Side-chain replacements in a minibinder against a bacterial STAS/SEC14 domain-containing protein

A phenylalanine stands at one end of the binding site on this bacterial STAS/SEC14 domain-containing protein, beside a helical stretch rich in leucine and flanked by lysines. The binder is a 90-residue helical miniprotein. All structures and all effects on binding described here are predicted by computation, and none is measured.

The target sequence: MTNTTPDQLNDKKTTTTLETDLGTFYITGGILMLEAKEDTFISFKTGLPTLLKLSQIMGTRPVVYISHRINSYSVDPTDYKILEKIPTLKGIAVVNTNPNGIQSAKLEKIFFKKPFKIFTDLEIARKWATTLLES

The starting binder: MTTKEILIKFIKVQISLLSNRSKKAVKALKKVLKLLKKQSNTKKSVKKFVKESKKIAKNLPGSKEDSAWVDFVADVASEKVKEEYKELNQ

Structure prediction before any mutation:
Amino acid sequence: MTNTTPDQLNDKKTTTTLETDLGTFYITGGILMLEAKEDTFISFKTGLPTLLKLSQIMGTRPVVYISHRINSYSVDPTDYKILEKIPTLKGIAVVNTNPNGIQSAKLEKIFFKKPFKIFTDLEIARKWATTLLES
Amino acid sequence: MTTKEILIKFIKVQISLLSNRSKKAVKALKKVLKLLKKQSNTKKSVKKFVKESKKIAKNLPGSKEDSAWVDFVADVASEKVKEEYKELNQ
Repeated sequence: MTNTTPDQLNDKKTTTTLETDLGTFYITGGILMLEAKEDTFISFKTGLPTLLKLSQIMGTRPVVYISHRINSYSVDPTDYKILEKIPTLKGIAVVNTNPNGIQSAKLEKIFFKKPFKIFTDLEIARKWATTLLES
Repeated sequence: MTTKEILIKFIKVQISLLSNRSKKAVKALKKVLKLLKKQSNTKKSVKKFVKESKKIAKNLPGSKEDSAWVDFVADVASEKVKEEYKELNQ
């Protein structure tokens, strides 16, 4: 779904959606947010087609990735070694309200050498991402 | 599309994105692409690809940003080539 209605900052906050095998990406400016499908294992082995599509869309613009973890899924944290090499990737935010998911994300943080922060509130994560893109 | 075909397209997109930013990075990525097209699914060929593509990134003269772009692309390609070899030989 869904057609997103522009908010009151629509010239600065146009959201594009991209449906992929991993789930739905919501792209607003330089903020790239994924809501992964239930029971998805996110790994580099299955992610190359998605990476290609995102490269075509984002080009060389600076990006912050938000993993909005509304479903149960898993990430191969060793893939962060490749992700941290993406020159335009400024940081990663994880948004999760499940205590076990938050603990898992803390372990993932160890593998990523660029800014990585864990939130329970999506709008706080979006503000952090905006600040990071402006720096 | 096969893994190799997707990877070739991925590298071509990176070349296109950098064409107005860095001739040195574009030249390096074209070398990586040439190596990829010659790579075969043998242990020797995979090892050679991984070694040579990393060397291209490491030896790139110019900015850290250019080197980072080439290193990223080389690393993506190396991982996918290794994975494909593993799958076909397991």

In the starting model, the binder's helix 1 lies along target L48, L51, L52 and S55, while its helix 4 runs past target F44, K45, I82, K85 and the loop around P87. Each mutant is compared with the parent sequence, meaning the best design up to that point. Replacements are always in the binder, and target residues are identified as such.

(1) With F10T, L17T and D75E, predicted affinity falls steeply. The model finds no reliable placement for this mutant, so only the old contacts can be read: F10 rests on target L51 and L52, L17 on target G59, and D75 forms a salt bridge with target K85. Glutamate keeps the charge, which makes the shrinking of two hydrophobic side chains to threonine the likelier cause.

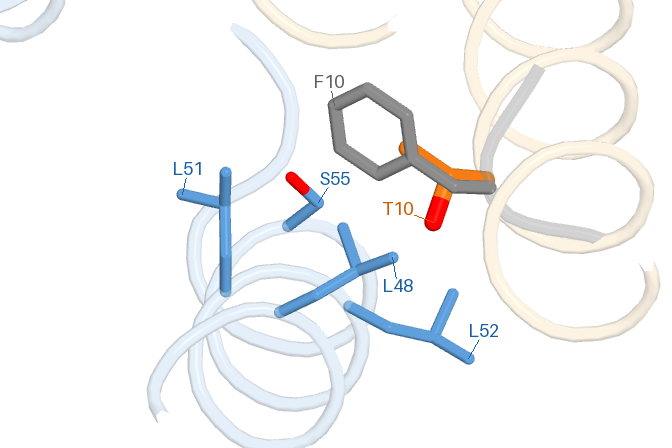
F10T overlaid on the parent's pose near target L48, L51, L52 and S55, with the old side chain in gray, the new one in orange and target residues in blue. Only one of the repeated predictions is pictured each time, with dashes for its possible hydrogen bonds; a bond that most other predictions lack is treated as absent in the text.

(2) The mutant carrying L17I and F72N is much less likely to bind, by the model, and its position on the target is again uncertain. In the parent sequence, F72 sits among target L51, I82, K85, I86 and P87. A small polar amide is probably a poor substitute in this largely nonpolar hollow, although the branching of isoleucine next to target G59 may also matter.

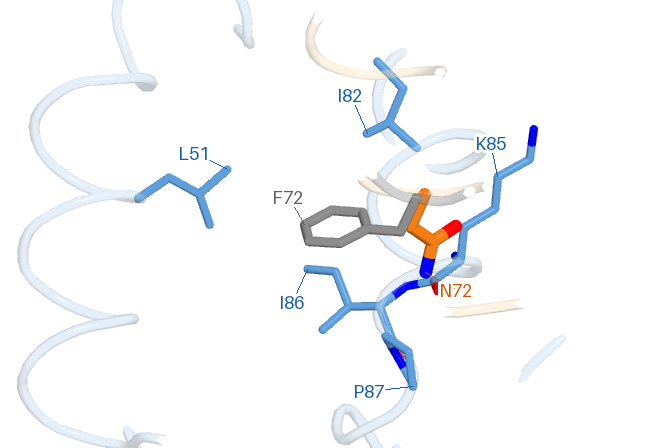
F72N overlaid on the parent's pose, with target L51, I82, K85, I86 and P87.

(3) F10M with L17M scores far below the parent sequence. No dependable complex emerges to show what replaces the contacts with target L51, L52 and G59. Since methionine is hydrophobic too, the result suggests that at least one of these positions needs a particular shape or rigidity.

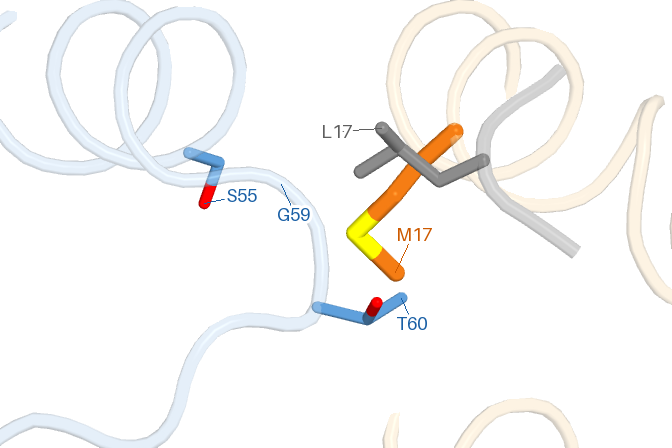
L17M beside target S55, G59 and T60.

(4) V13M, D75E and K80R together leave predicted affinity about level. M13 keeps target L52 and Q56 but leaves S55, and E75 preserves the salt bridge to target K85. R80 still lies against target F44 and L48, without the hydrogen bond that K80 makes to the backbone of target K45. That bond therefore looks dispensable. The parent sequence is retained.

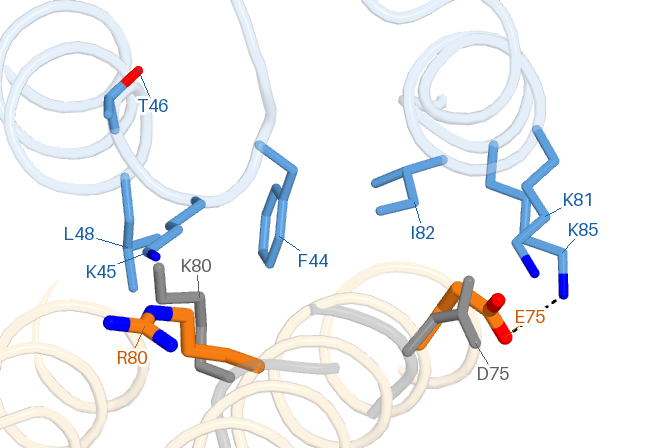
K80R and D75E among target F44, K45, L48, I82 and K85.

(5) The pair I6L and R21K is predicted to boost binding. L6 covers target L48 and P49 as isoleucine does, while K21 stays against target T60 but gives up the hydrogen bond. Nearby, binder F10 gains target L48 and binder L17 gains target S55, though binder V13 and W69 lose contacts. Leucine, which suits a helix well, may seat helix 1 better, but the replacements cannot be separated. Both enter the parent sequence.

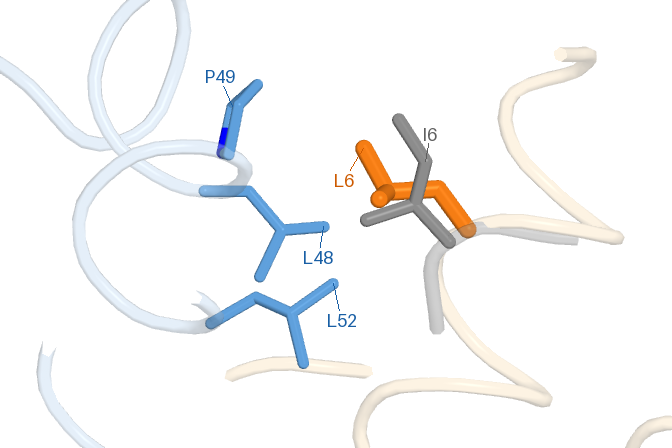
I6L next to target L48, P49 and L52.

(6) V76F combined with E84D is expected to hurt. Valine touches only target F44, whereas phenylalanine also reaches target L48, L51 and I82. Helix 1, however, loses contact with target P49 and S55, so the ring may be wedging the partners apart. Position 84 has no lasting contact in either form. A broader reach for one side chain need not improve the whole interface.

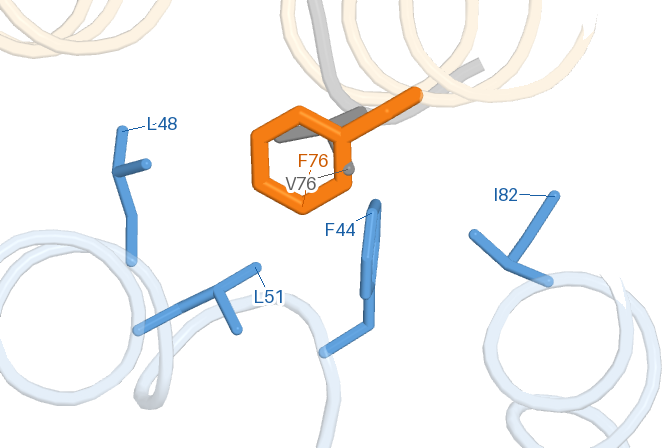
V76F among target F44, L48, L51 and I82.

(7) F72W and E84D make little difference to predicted binding. Tryptophan holds target L51, K85 and I86 and trades I82 for P87, and binder W69 regains target T60 and T88. D84 remains away from the target. The hollow appears to accept a larger aromatic ring, and the harmlessness of E84D here points to V76F as the trouble in mutant 6. The parent sequence stands.

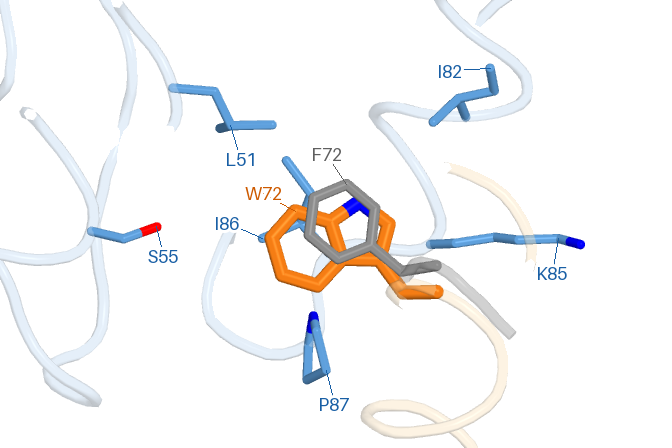
F72W with target L51, I82, K85, I86 and P87.

(8) Predicted affinity falls sharply with L7K and F10L. Both original side chains touch target L48, and neither new one does: K7 lies by target F44, and L10 keeps only target L51 and L52. Binder Q14 also loses its hydrogen bond to target S55. A charge and a smaller side chain plausibly leave the leucine patch less well covered.

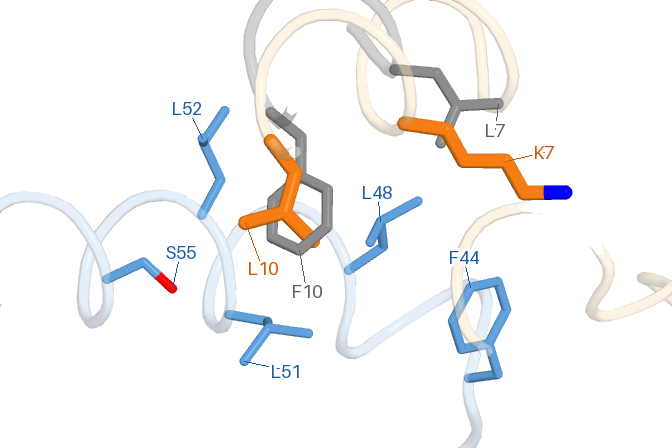
F10L and L7K near target F44, L48, L51 and L52.

(9) L6N, A68Y and E79N are predicted to diminish binding greatly. Where leucine rests on target L48 and P49, asparagine only grazes them. Y68 is as marginal to target K85 and P87 as alanine is, and N79 contacts target F44 in place of I82. A polar amide facing a nonpolar surface at position 6 is a reasonable suspect, as is the change at 79.

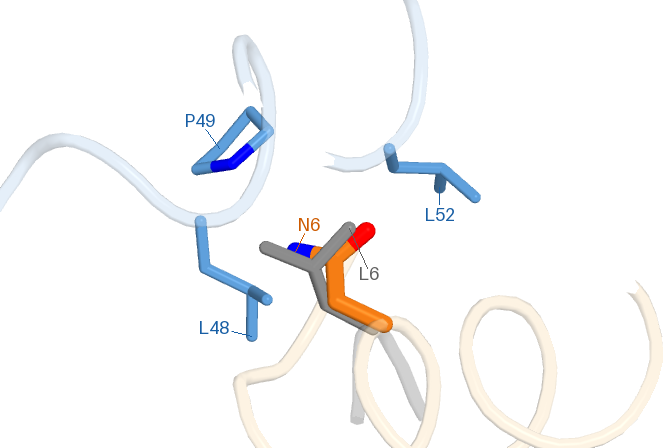
L6N facing target L48, P49 and L52.

(10) The mutant with K21R, F72W and K80V scores far above the parent sequence. R21, the starting residue restored, makes no persistent contact, whereas lysine touches target T60. W72 keeps target K85 and I86 but not L51 or I82. V80 exchanges a hydrogen bond to the backbone of target F44 for nonpolar contact with that residue, and still touches target L48.

Because F72W changes little in mutant 7, K80V is an attractive explanation, though it is never tested alone. Valine suits this hydrophobic surface and removes a positive charge from the vicinity of target K45, which now forms salt bridges with binder E84 and E87. All three replacements are carried forward.

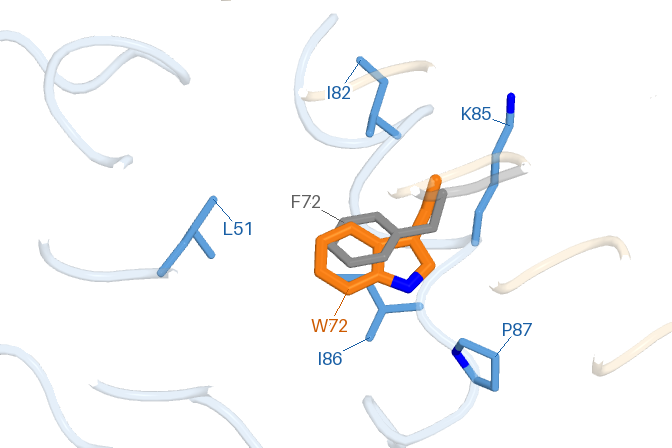
F72W in the setting of target L51, I82, K85, I86 and P87.

(11) Q14N with L60F scores about the same as the parent sequence. The shorter asparagine only brushes target S55, to which glutamine is hydrogen bonded, and binder position 60 stays out of the interface. This hydrogen bond seems to contribute little.

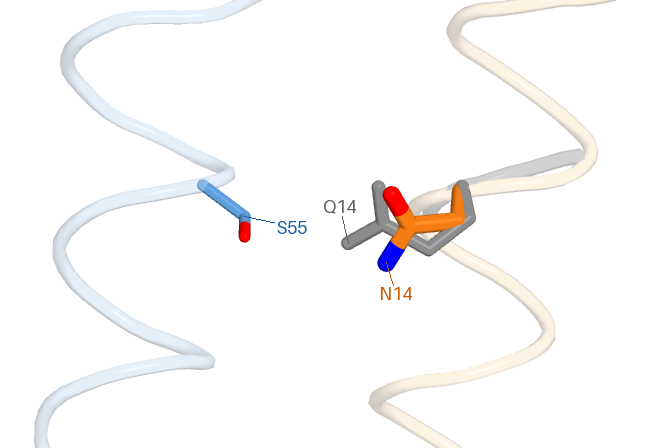
Q14N opposite target S55.

(12) K12E, E84D and L88K are expected neither to help nor to hurt. Binder positions 12 and 88 have no regular contact before or after, which may explain why their charge can change. D84 keeps the salt bridge with target K45, so either acid appears able to reach it.

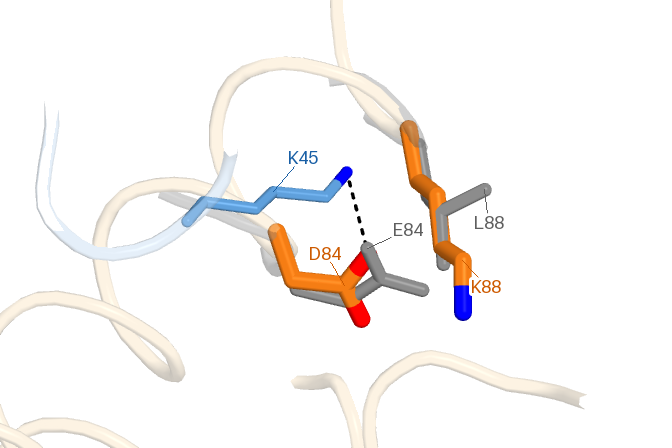
E84D and L88K near target K45.

(13) With S40K and W72Y, predicted affinity holds steady. Binder position 40 lies in a loop clear of the target. Y72 retains target K85 and I86 and adds I82. Phenylalanine, tryptophan and tyrosine all seem to serve here, suggesting that an aromatic ring matters more than its exact outline.

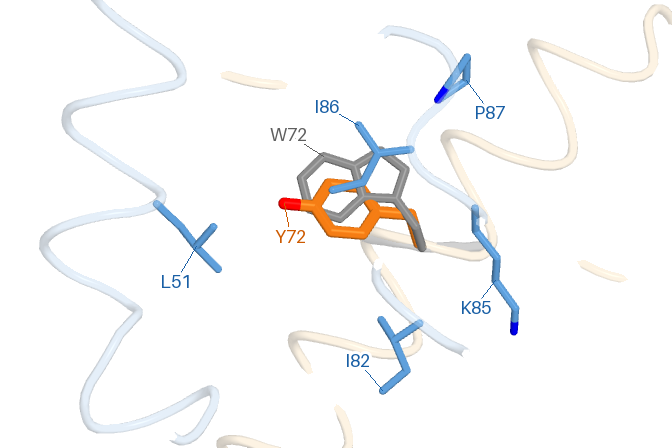
W72Y among target L51, I82, K85, I86 and P87.

(14) L6I, L7M and E87N yield a mutant that is less likely to bind, by the model. I6 adds target P49 and L52 to L48, but M7 has only a glancing contact with target L48, and binder F10 loses it. N87 cannot form the salt bridge that glutamate makes with target K45. Either the disturbed packing or the missing charge could account for the decline.

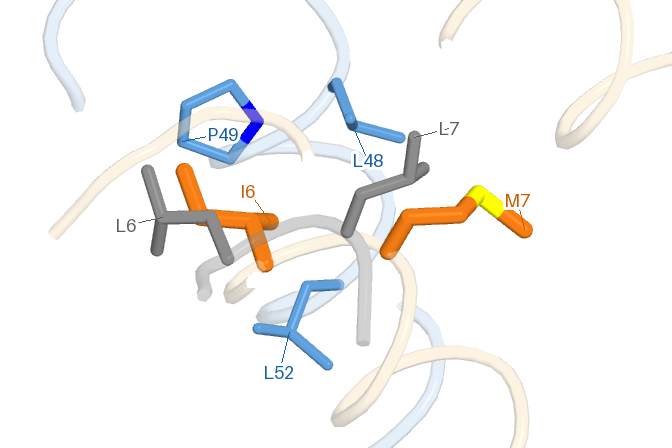
L6I and L7M against target L48, P49 and L52.

(15) Predicted binding is essentially unchanged by K9E, E65P and A68M. E9 lies on target L52 as lysine does, presumably through the carbon portion of its side chain. P65 largely withdraws from target P87, while M68 settles against target K85. These rim positions appear permissive, although small gains and losses could be cancelling.

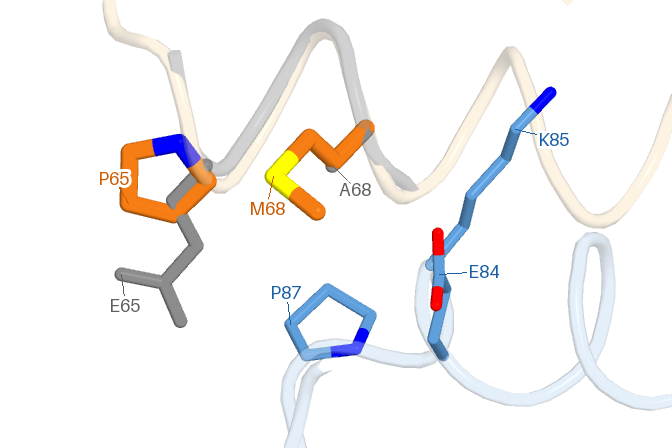
A68M and E65P near target E84, K85 and P87.

(16) L7D, K9R and E83V score well below the parent sequence, a large drop. D7 abandons target L48, and binder F10 loses that contact too. R9 stays on target L52, and V83 touches target K45 but cannot keep the hydrogen bond from glutamate to target S43. Given the tolerance of position 9, the likelier causes are a carboxylate beside the leucine patch and the loss of the acid at 83.

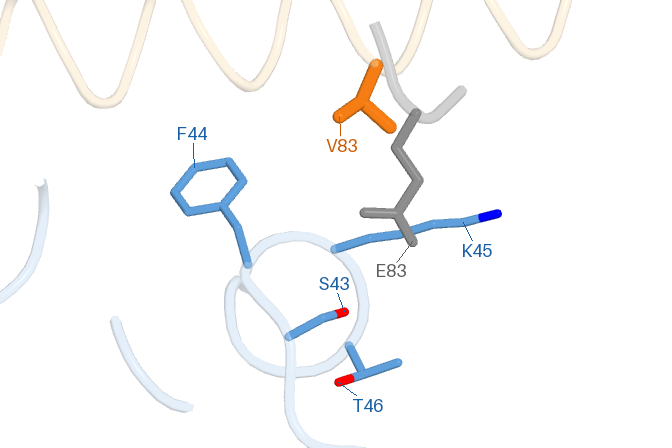
E83V with target S43, F44, K45 and T46.

(17) The combination of F10M, A68D and E79I is expected to hurt severely. Of target L48, L51 and L52, all touched by phenylalanine, M10 keeps only L52, and binder L7 also comes off target L48. D68 loses the faint contacts of alanine, and I79 keeps target I82 but not F44. The poorer coverage at position 10 agrees with mutants 1, 3 and 8, without excluding the other replacements.

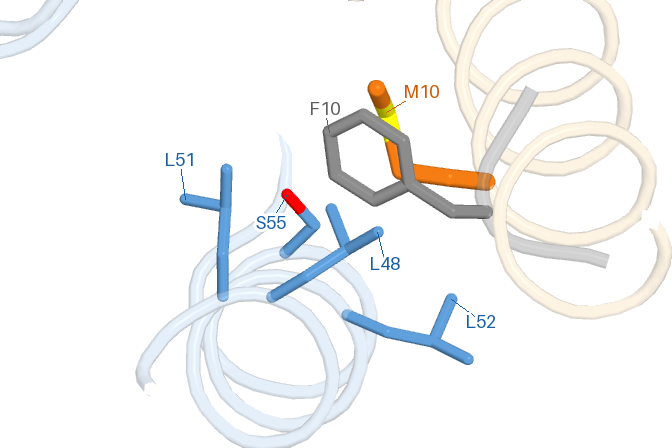
F10M facing target L48, L51, L52 and S55.

(18) W69H, D71Q and E87D have no clear effect on predicted affinity. H69 keeps target P87 but releases T60 and T88, and Q71 forfeits a salt bridge with target K85. D87 maintains the one with target K45. The lost contacts seem to be secondary, perhaps in part because binder D75 still pairs with target K85.

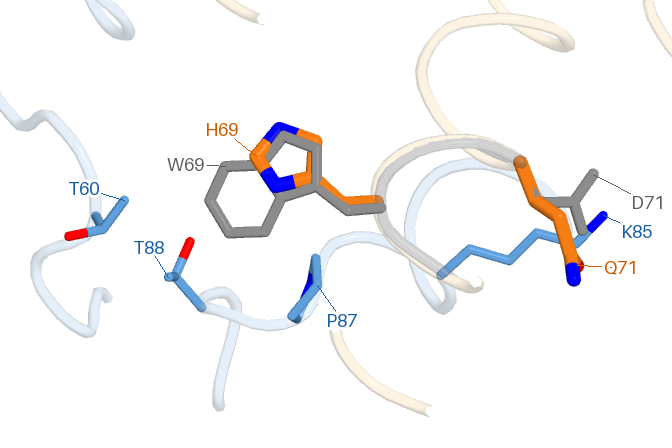
W69H and D71Q near target T60, K85, P87 and T88.

The best design overall is mutant 10, which differs from the start by I6L, F72W and K80V. It is modelled with a confident interface and predicted to bind far better than the starting binder.

Its sequence: MTTKELLIKFIKVQISLLSNRSKKAVKALKKVLKLLKKQSNTKKSVKKFVKESKKIAKNLPGSKEDSAWVDWVADVASEVVKEEYKELNQ

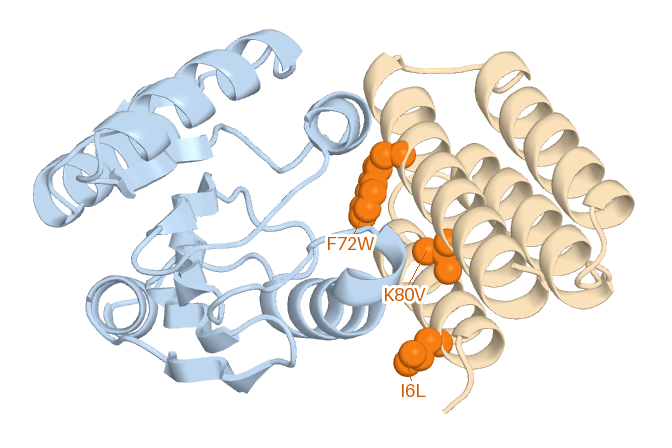
The final complex, with the target in pale blue, the binder in pale orange and the side chains that differ from the start as orange spheres.

The predictions favor close hydrophobic coverage of target F44, L48, L51 and L52, supplied by leucines at binder positions 6 and 7, phenylalanine at 10 and valines at 76 and 80. They also favor an aromatic ring at binder position 72, against target K85 and I86, and retention of binder L17 by target G59. Around this core, they support acids at binder positions 83, 84 and 87 near target S43 and K45, an acid at 75 for target K85, and keeping binder E79. Binder positions 9, 13, 14, 65, 69 and 71 appear more forgiving.

What the models disfavor is a polar or charged side chain at binder position 6, 7 or 72, a smaller or more flexible one at 10, and a bulky ring at 76. Since every mutant combines replacements, these preferences are inferences from patterns, firmest where they recur, as at positions 7 and 10.